Fitting a nanobody to a DUF2007 domain

A protein surface that mixes greasy side chains with charged ones sets two demands at once. A binder must cover the nonpolar groups closely, yet avoid burying any charge without a partner. The site considered here, spread over helices, strands and loops of a DUF2007 domain-containing protein from Christensenella, is such a mixture.

Target sequence: MIPCRRQEILKTPSVQKFSEVKNFLASKQILCDYSIDYRCHTGKCGEMRHLYVRDADYTRACEALRVILGAG

Starting nanobody (VHH) sequence: QVQLVESGGGLVQAGGSLTLSCVASGRTDDIYSMGWFRQAPGKEREFVAAINWRSGTTNYADSVKGRFTISRDDAKNTVYLQMNSLKPEETAVYYCAANLNKNLPTIALFYDYWGQGTQVTVSS

Backbone model:
Amino acid sequence: MIPCRRQEILKTPSVQKFSEVKNFLASKQILCDYSIDYRCHTGKCGEMRHLYVRDADYTRACEALRVILGAG
Amino acid sequence: QVQLVESGGGLVQAGGSLTLSCVASGRTDDIYSMGWFRQAPGKEREFVAAINWRSGTTNYADSVKGRFTISRDDAKNTVYLQMNSLKPEETAVYYCAANLNKNLPTIALFYDYWGQGTQVTVSS
Repeated sequence: MIPCRRQEILKTPSVQKFSEVKNFLASKQILCDYSIDYRCHTGKCGEMRHLYVRDADYTRACEALRVILGAG
Repeated sequence: QVQLVESGGGLVQAGGSLTLSCVASGRTDDIYSMGWFRQAPGKEREFVAAINWRSGTTNYADSVKGRFTISRDDAKNTVYLQMNSLKPEETAVYYCAANLNKNLPTIALFYDYWGQGTQVTVSS
């Protein structure tokens, strides 16, 4: 069985950033998958959201994000 | 989380030099790269420089290449921005930022943690 291959395109604690990037990639017809890590540090707990694209889509996704977000 | 504190800003004459510092504390093992951004009054925040926390690989905005150098001191969780040959148009608030993502080091969206900023003023 060939392992499912995906690449992380975004890791963020921000629900707003996660939703915006996920929706944008979906609008470009780039299939996204995600996971949520629940982490506690010194009594404070938070969520870390991970957004993935397929390996084949990674370069296209990066280019799309660079165009919409601008370049420095 | 991660806390960032900038220092080293001030007033300098055109052609002069300054070194900015940024100390990171808290959950710093999540940091992939550190960057500097700047914002002049009435303008959008723009990328200046970034350094990969482990490899030391650097990225610079075209406008500062050859004049600015970003570096790190791993023992102190500190990043420096050496700014040489400063121009009046580089007057801005300079922000240190931490990026948890391995990609797109020039895009502010990917930086989740930001300092309060330090003012740099370059007089003509």

Residues are numbered sequentially along each chain, not by an antibody convention. Every structure is computed, and every verdict on binding is a prediction from the modeled interface, not a measurement. Each variant is made from the current lead and compared with it. Substitutions lie in the binder's CDR3 loop unless noted.

The starting design, which has no reliable docked position, first receives T106→D. In the computational screen, this is predicted to strengthen binding. The binder now docks in a defined way, but D106 makes no consistent contact with the target, so contacts do not explain the gain. The variant becomes the current lead.

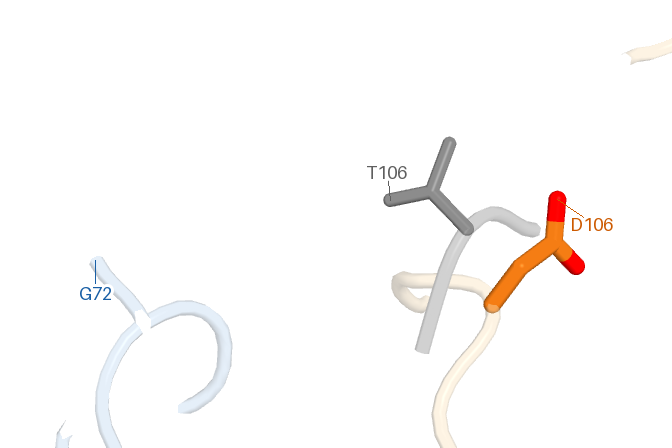
T106→D near target G72, with the old side chain in gray, the new one in orange and target residues in blue. Each close-up shows one of several predicted models, with close polar atoms joined by dashes; some don't hold up in repeat predictions, and the text doesn't count them.

Next to the current lead, the L109→V variant is predicted to bind far worse. L109 rests against target K17 and L69, and its backbone hydrogen-bonds to K17. With valine, no dependable complex emerges. The shorter side chain probably cannot reach as far across this helical surface.

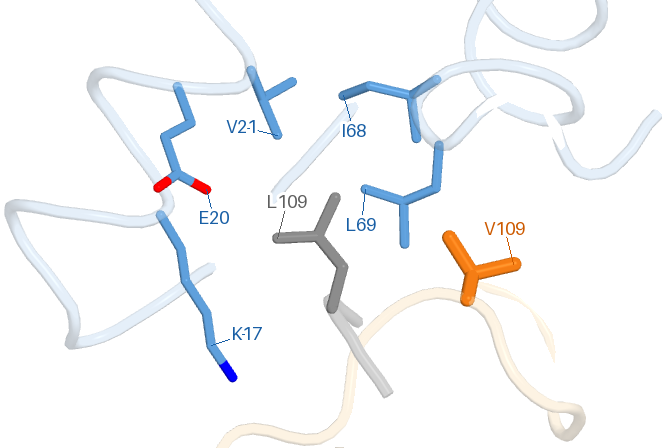
L109→V laid onto the earlier pose, with target K17, V21 and L69.

With L104→I in place, the binder appears in the model to fall far behind the current lead. L104 only grazes target I9 and L65, yet its isomer leaves the docking uncertain. Isoleucine branches next to the backbone, so shape is a likelier cause than hydrophobicity.

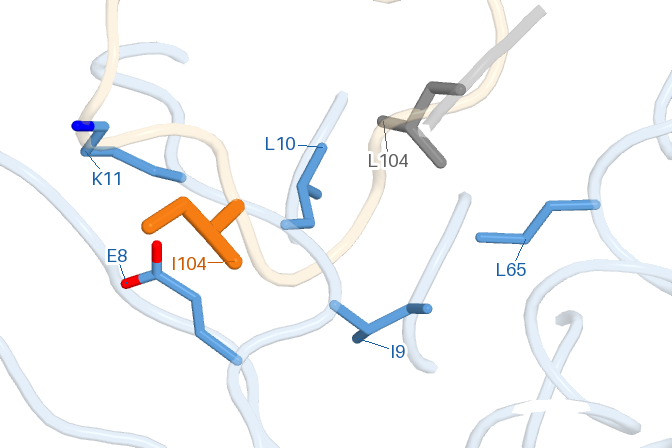
L104→I laid onto the earlier pose, with target I9, L10 and L65.

As a result of L100→D and N101→D together, predicted affinity drops sharply. L100 lies against target M48, while N101 sits against target L10 and K11 and hydrogen-bonds to the K11 backbone. The variant has no settled placement. Two carboxylates may be costly to bury here, though their separate effects are unknown.

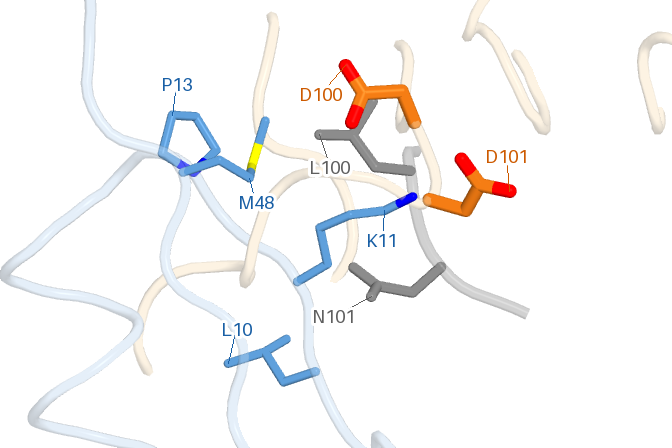
L100→D and N101→D laid onto the earlier pose, with target L10, K11 and M48.

Modeling suggests that, upon I107→D, the binder loses affinity. I107 makes a nonpolar contact with target L69, and the aspartate variant cannot be docked reliably. A leucine offers a carboxylate nothing to replace the water it would shed, which plausibly accounts for the loss.

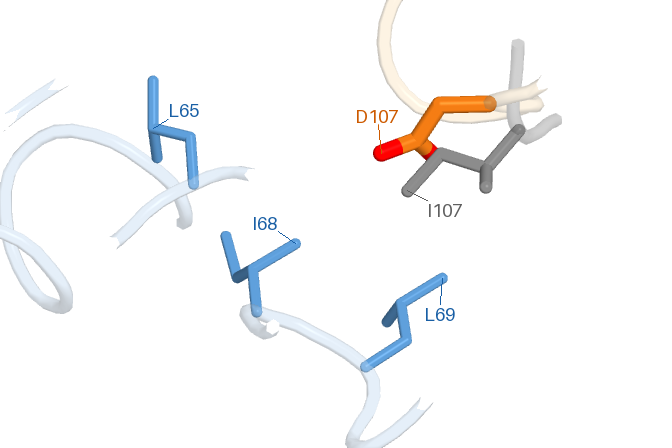
I107→D laid onto the earlier pose, with target L65, I68 and L69.

In the screen, Y113→L is predicted to weaken binding. Y113 merely brushes target P13, but with leucine the complex becomes ill defined. Aromatic rings often stack well on proline, although so light a contact is an incomplete explanation.

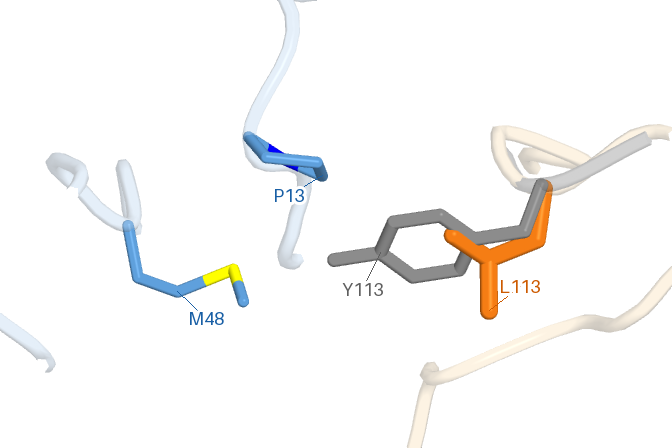
Y113→L laid onto the earlier pose, with target P13 and M48.

Compared with the current lead, the variant combining D112→Q and Y113→H is expected to bind much more weakly. D112 hydrogen-bonds to target T12, lies against T12 and P13, and forms a salt bridge with K17. Glutamine cannot supply that charge, and no clear docking survives. The lost ion pair is a reasonable suspect, but the histidine may share the blame.

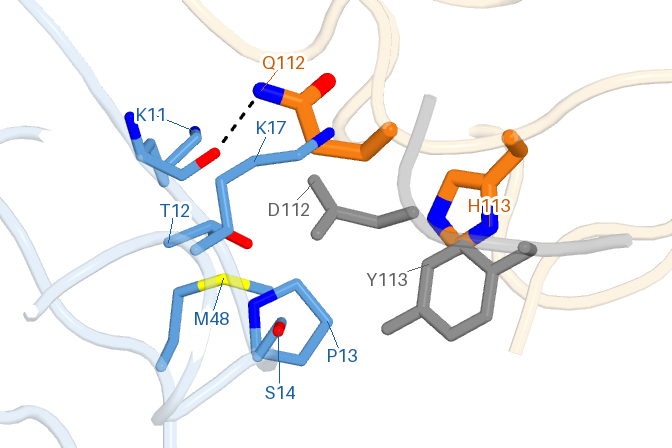
D112→Q and Y113→H, with target T12, P13 and K17.

With N103→F and L104→Q in place, the modeled binder underperforms the current lead. Phenylalanine cannot keep the hydrogen bond from N103 to target Y58, and glutamine brings a polar amide where leucine skimmed target I9 and L65. Either change could explain why the placement becomes unreliable.

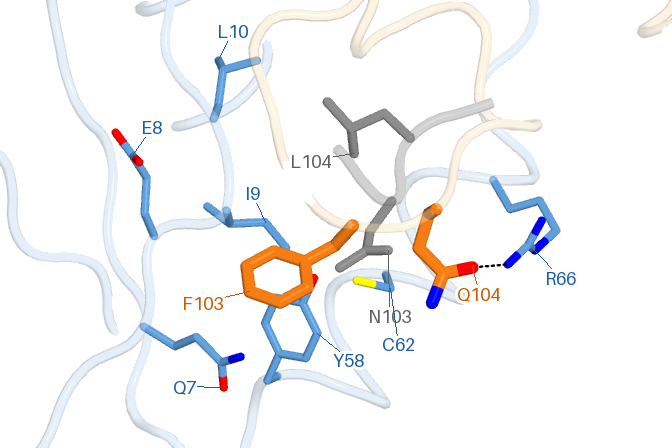
N103→F and L104→Q, with target I9, Y58 and C62.

Following Y111→Q, predicted affinity decreases steeply. Y111 hydrogen-bonds to target K17 through its backbone, which glutamine could also do in principle, yet the variant finds no consistent position. The tyrosine side chain may therefore help to shape the loop.

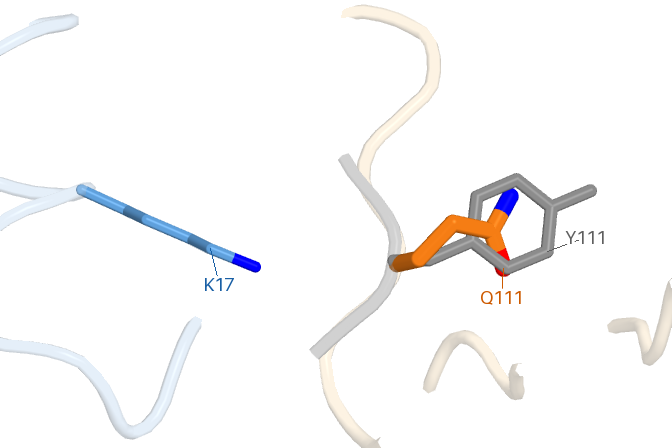
Y111→Q laid onto the earlier pose, with target K17.

Modeling indicates that, upon Y111→F, the binder loses much of its affinity. Only a hydroxyl is removed, but the docking is again uncertain. The backbone bond to target K17 does not explain this. Since neither an amide nor a bare ring serves, the whole phenol group may matter.

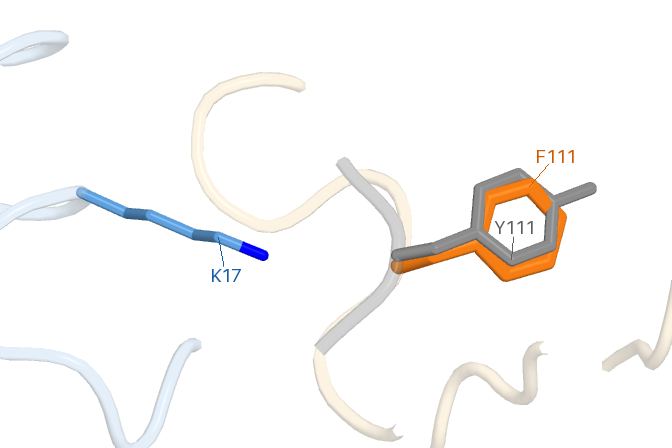
Y111→F laid onto the earlier pose, with target K17.

The screen predicts that L104→F strengthens binding. Where leucine hardly reached target I9 and L65, phenylalanine settles against C62, L65 and R66 on a target helix. A broad, flat ring seems to fill space that leucine left open and isoleucine suited poorly. This variant, carrying D106 and F104, becomes the current lead.

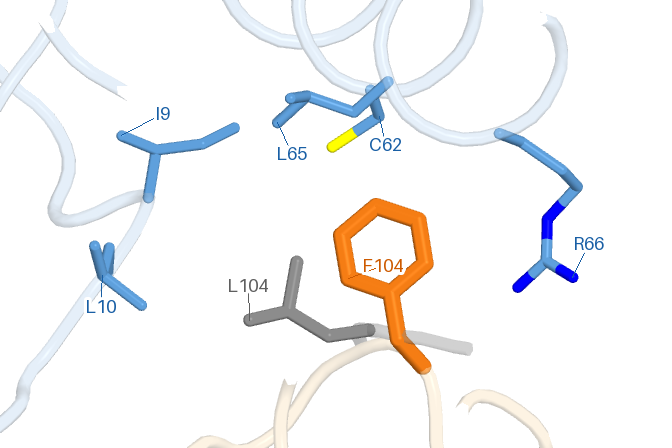
L104→F, with target C62, L65 and R66.

Next to this lead, the D106→W variant is predicted to bind worse. In the F104 background, D106 forms a salt bridge with target R66. Tryptophan gives that up without gaining any lasting contact, and binder F104 loses its hold on target L65. The ion pair may help to seat the neighboring ring.

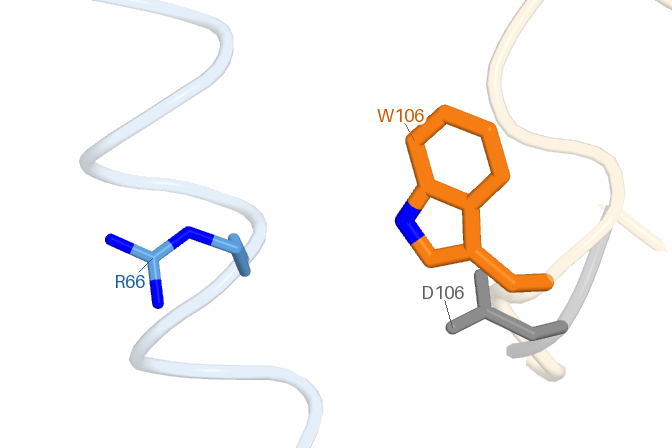
D106→W, with target R66.

With F104→E in place, the binder is predicted to trail the current lead by a wide margin. The ring's contacts with target C62, L65 and R66 give way to an unresolved complex. Although the arginine might seem to invite an acid, the position apparently calls for nonpolar surface of the right shape.

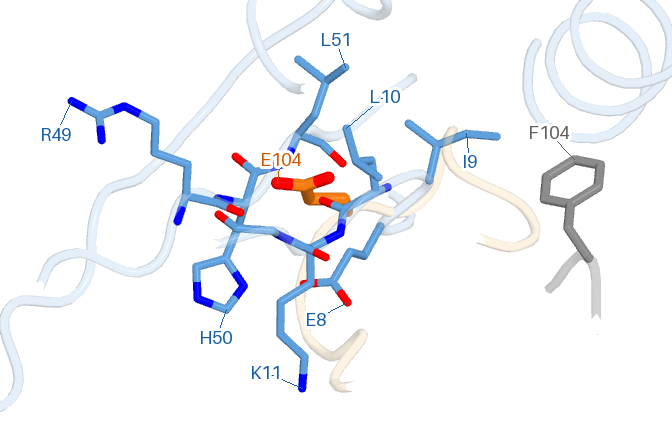
F104→E laid onto the earlier pose, with target I9, L10, K11 and H50.

As a result of N103→F and Y111→E, computed affinity falls greatly. The pair removes the hydrogen-bonding amide that meets target Y58 and a tyrosine that, in this lead, just touches target K17. Offering that lysine an acid does not preserve reliable docking. The loss fits the earlier results at both positions but cannot be divided between them.

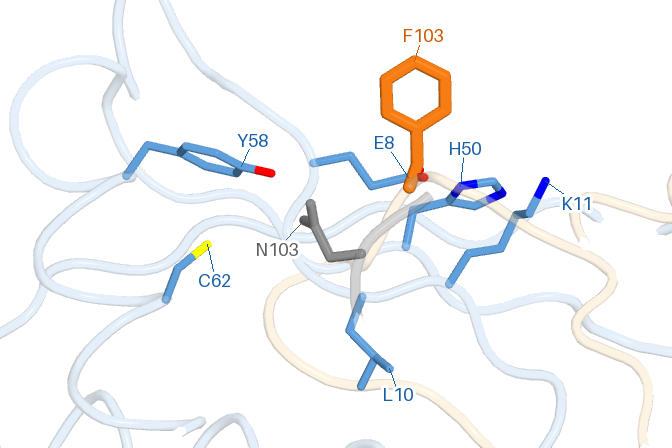
N103→F laid onto the earlier pose, with target L10, Y58 and C62.

Modeling suggests that, upon D30→L in CDR1 and K102→L, the binder loses affinity. D30 forms a salt bridge with target R39, while K102 lightly touches target Q7, E8 and Y58. Neither leucine finds a regular partner. An unfavorable approach of binder R27 to target R39 also disappears, but that relief seems not to repay the lost contacts.

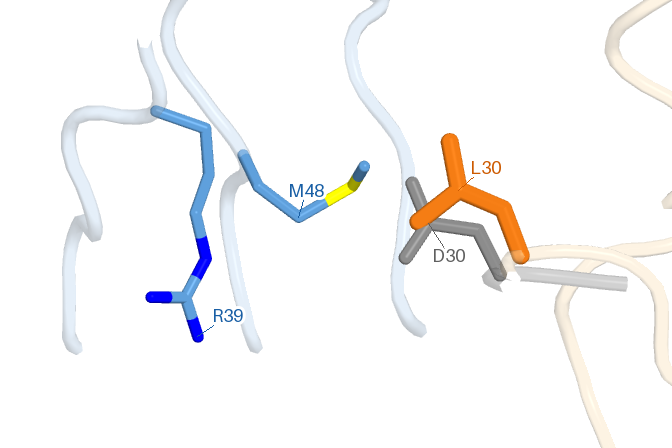
D30→L, with target R39 and M48.

In the screen, N101→Y is predicted to weaken binding severely. N101 fits against target L10 and K11 and bonds to the K11 backbone, and with tyrosine the docking is no longer dependable. A compact amide probably suits this close approach to a strand better than a bulky ring does.

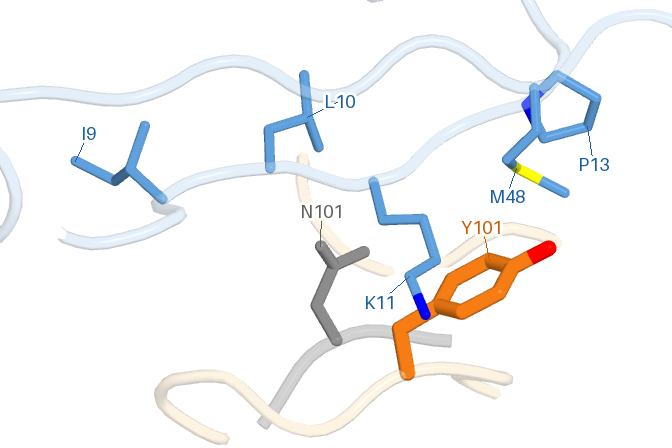
N101→Y, with target L10, K11 and P13.

Next to the current lead, the variant with S33→T in CDR1 and L109→F is predicted to bind far better. Neither serine nor threonine at 33 holds a contact with the target. F109 keeps the backbone hydrogen bond to target K17 and the packing against K17 and L69, and it also reaches V21. That wider coverage is an attractive explanation, though the substitutions are not tested separately. Both are carried forward in the new lead.

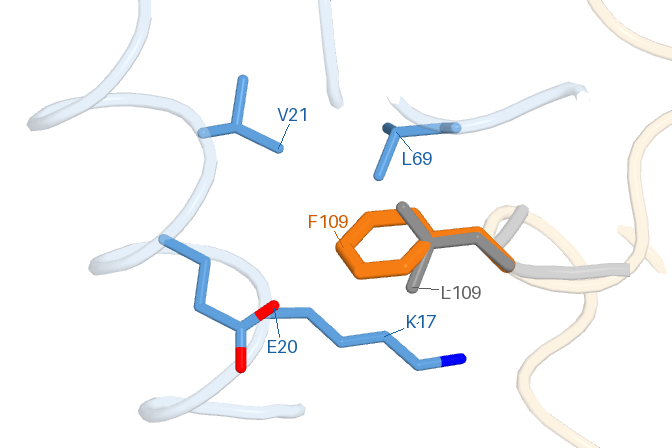
L109→F, with target K17, V21 and L69.

With D106→T and F109→L in place, the modeled binder falls far short of the current lead. These reversions remove the salt bridge to target R66 and the contact with target V21, while L109 still meets K17 and L69. Binder T33 and F104 evidently cannot sustain the gains alone, but the share of each reversion is unknown.

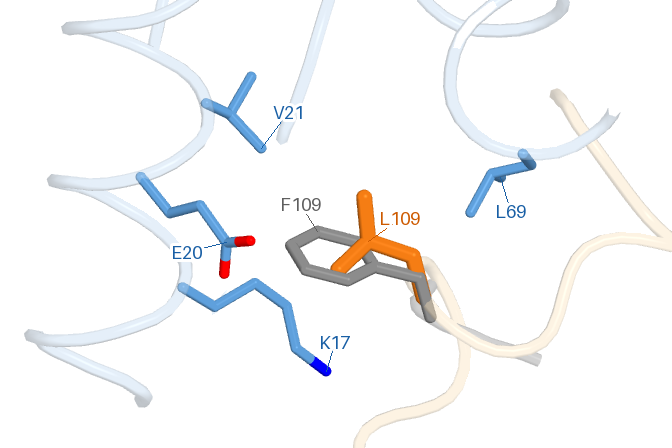
F109→L, with target K17, V21 and L69.

After Y113→W, predicted affinity holds about steady. Tryptophan lies more fully on target P13 than tyrosine does, yet the extra contact brings no clear benefit. Either large aromatic seems acceptable here, unlike leucine. The current lead keeps its tyrosine.

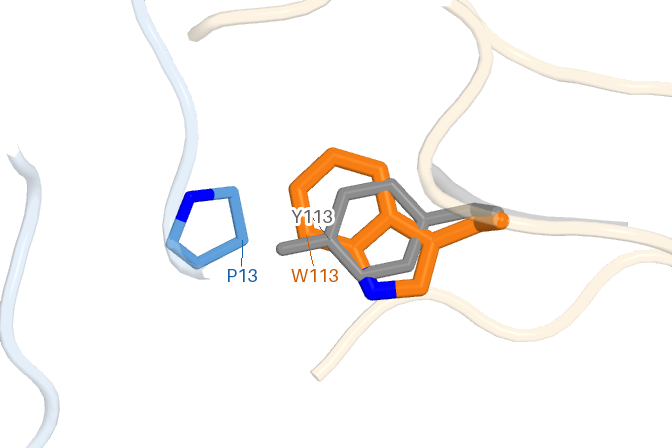
Y113→W, with target P13.

The best design overall carries S33→T, L104→F, T106→D and L109→F. It is predicted to bind far better than the starting nanobody, and its modeled interface is well defined.

Final sequence: QVQLVESGGGLVQAGGSLTLSCVASGRTDDIYTMGWFRQAPGKEREFVAAINWRSGTTNYADSVKGRFTISRDDAKNTVYLQMNSLKPEETAVYYCAANLNKNFPDIAFFYDYWGQGTQVTVSS

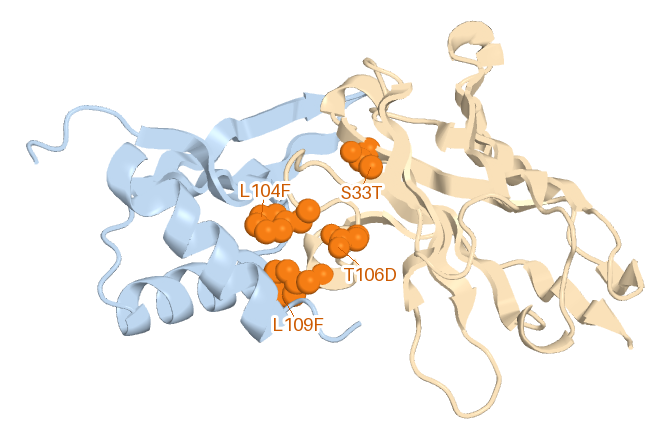
The final complex, with the target in pale blue, the binder in pale orange and side chains that differ from the start as orange spheres.

The predictions favor a CDR3 that spreads large nonpolar side chains over the target's helices. Binder F104 covers target C62, L65 and R66, and binder F109 covers K17, V21 and L69. Binder I107 and F110 also converge on target L69, while L100 rests on target M48. Of these, F110 is never varied, so its role is inferred from the structure alone.

Around this core, the models favor acids that meet the target's basic residues: binder D106 with R66, D112 with K17 and D30 with R39. They also favor keeping small amides at binder positions 101 and 103, for hydrogen bonds to the target's K11 backbone and Y58, along with tyrosine at 111 and either tyrosine or tryptophan at 113. The support for D30, N103 and D112 comes from paired substitutions and is less certain.

The changes to avoid, by these predictions, are acids at the nonpolar binder positions 104 and 107 and probably 100, isoleucine at 104, valine at 109, and bulky rings at 101 or 106. Even a conservative change can be costly on this surface, as removing the hydroxyl of binder Y111 illustrates.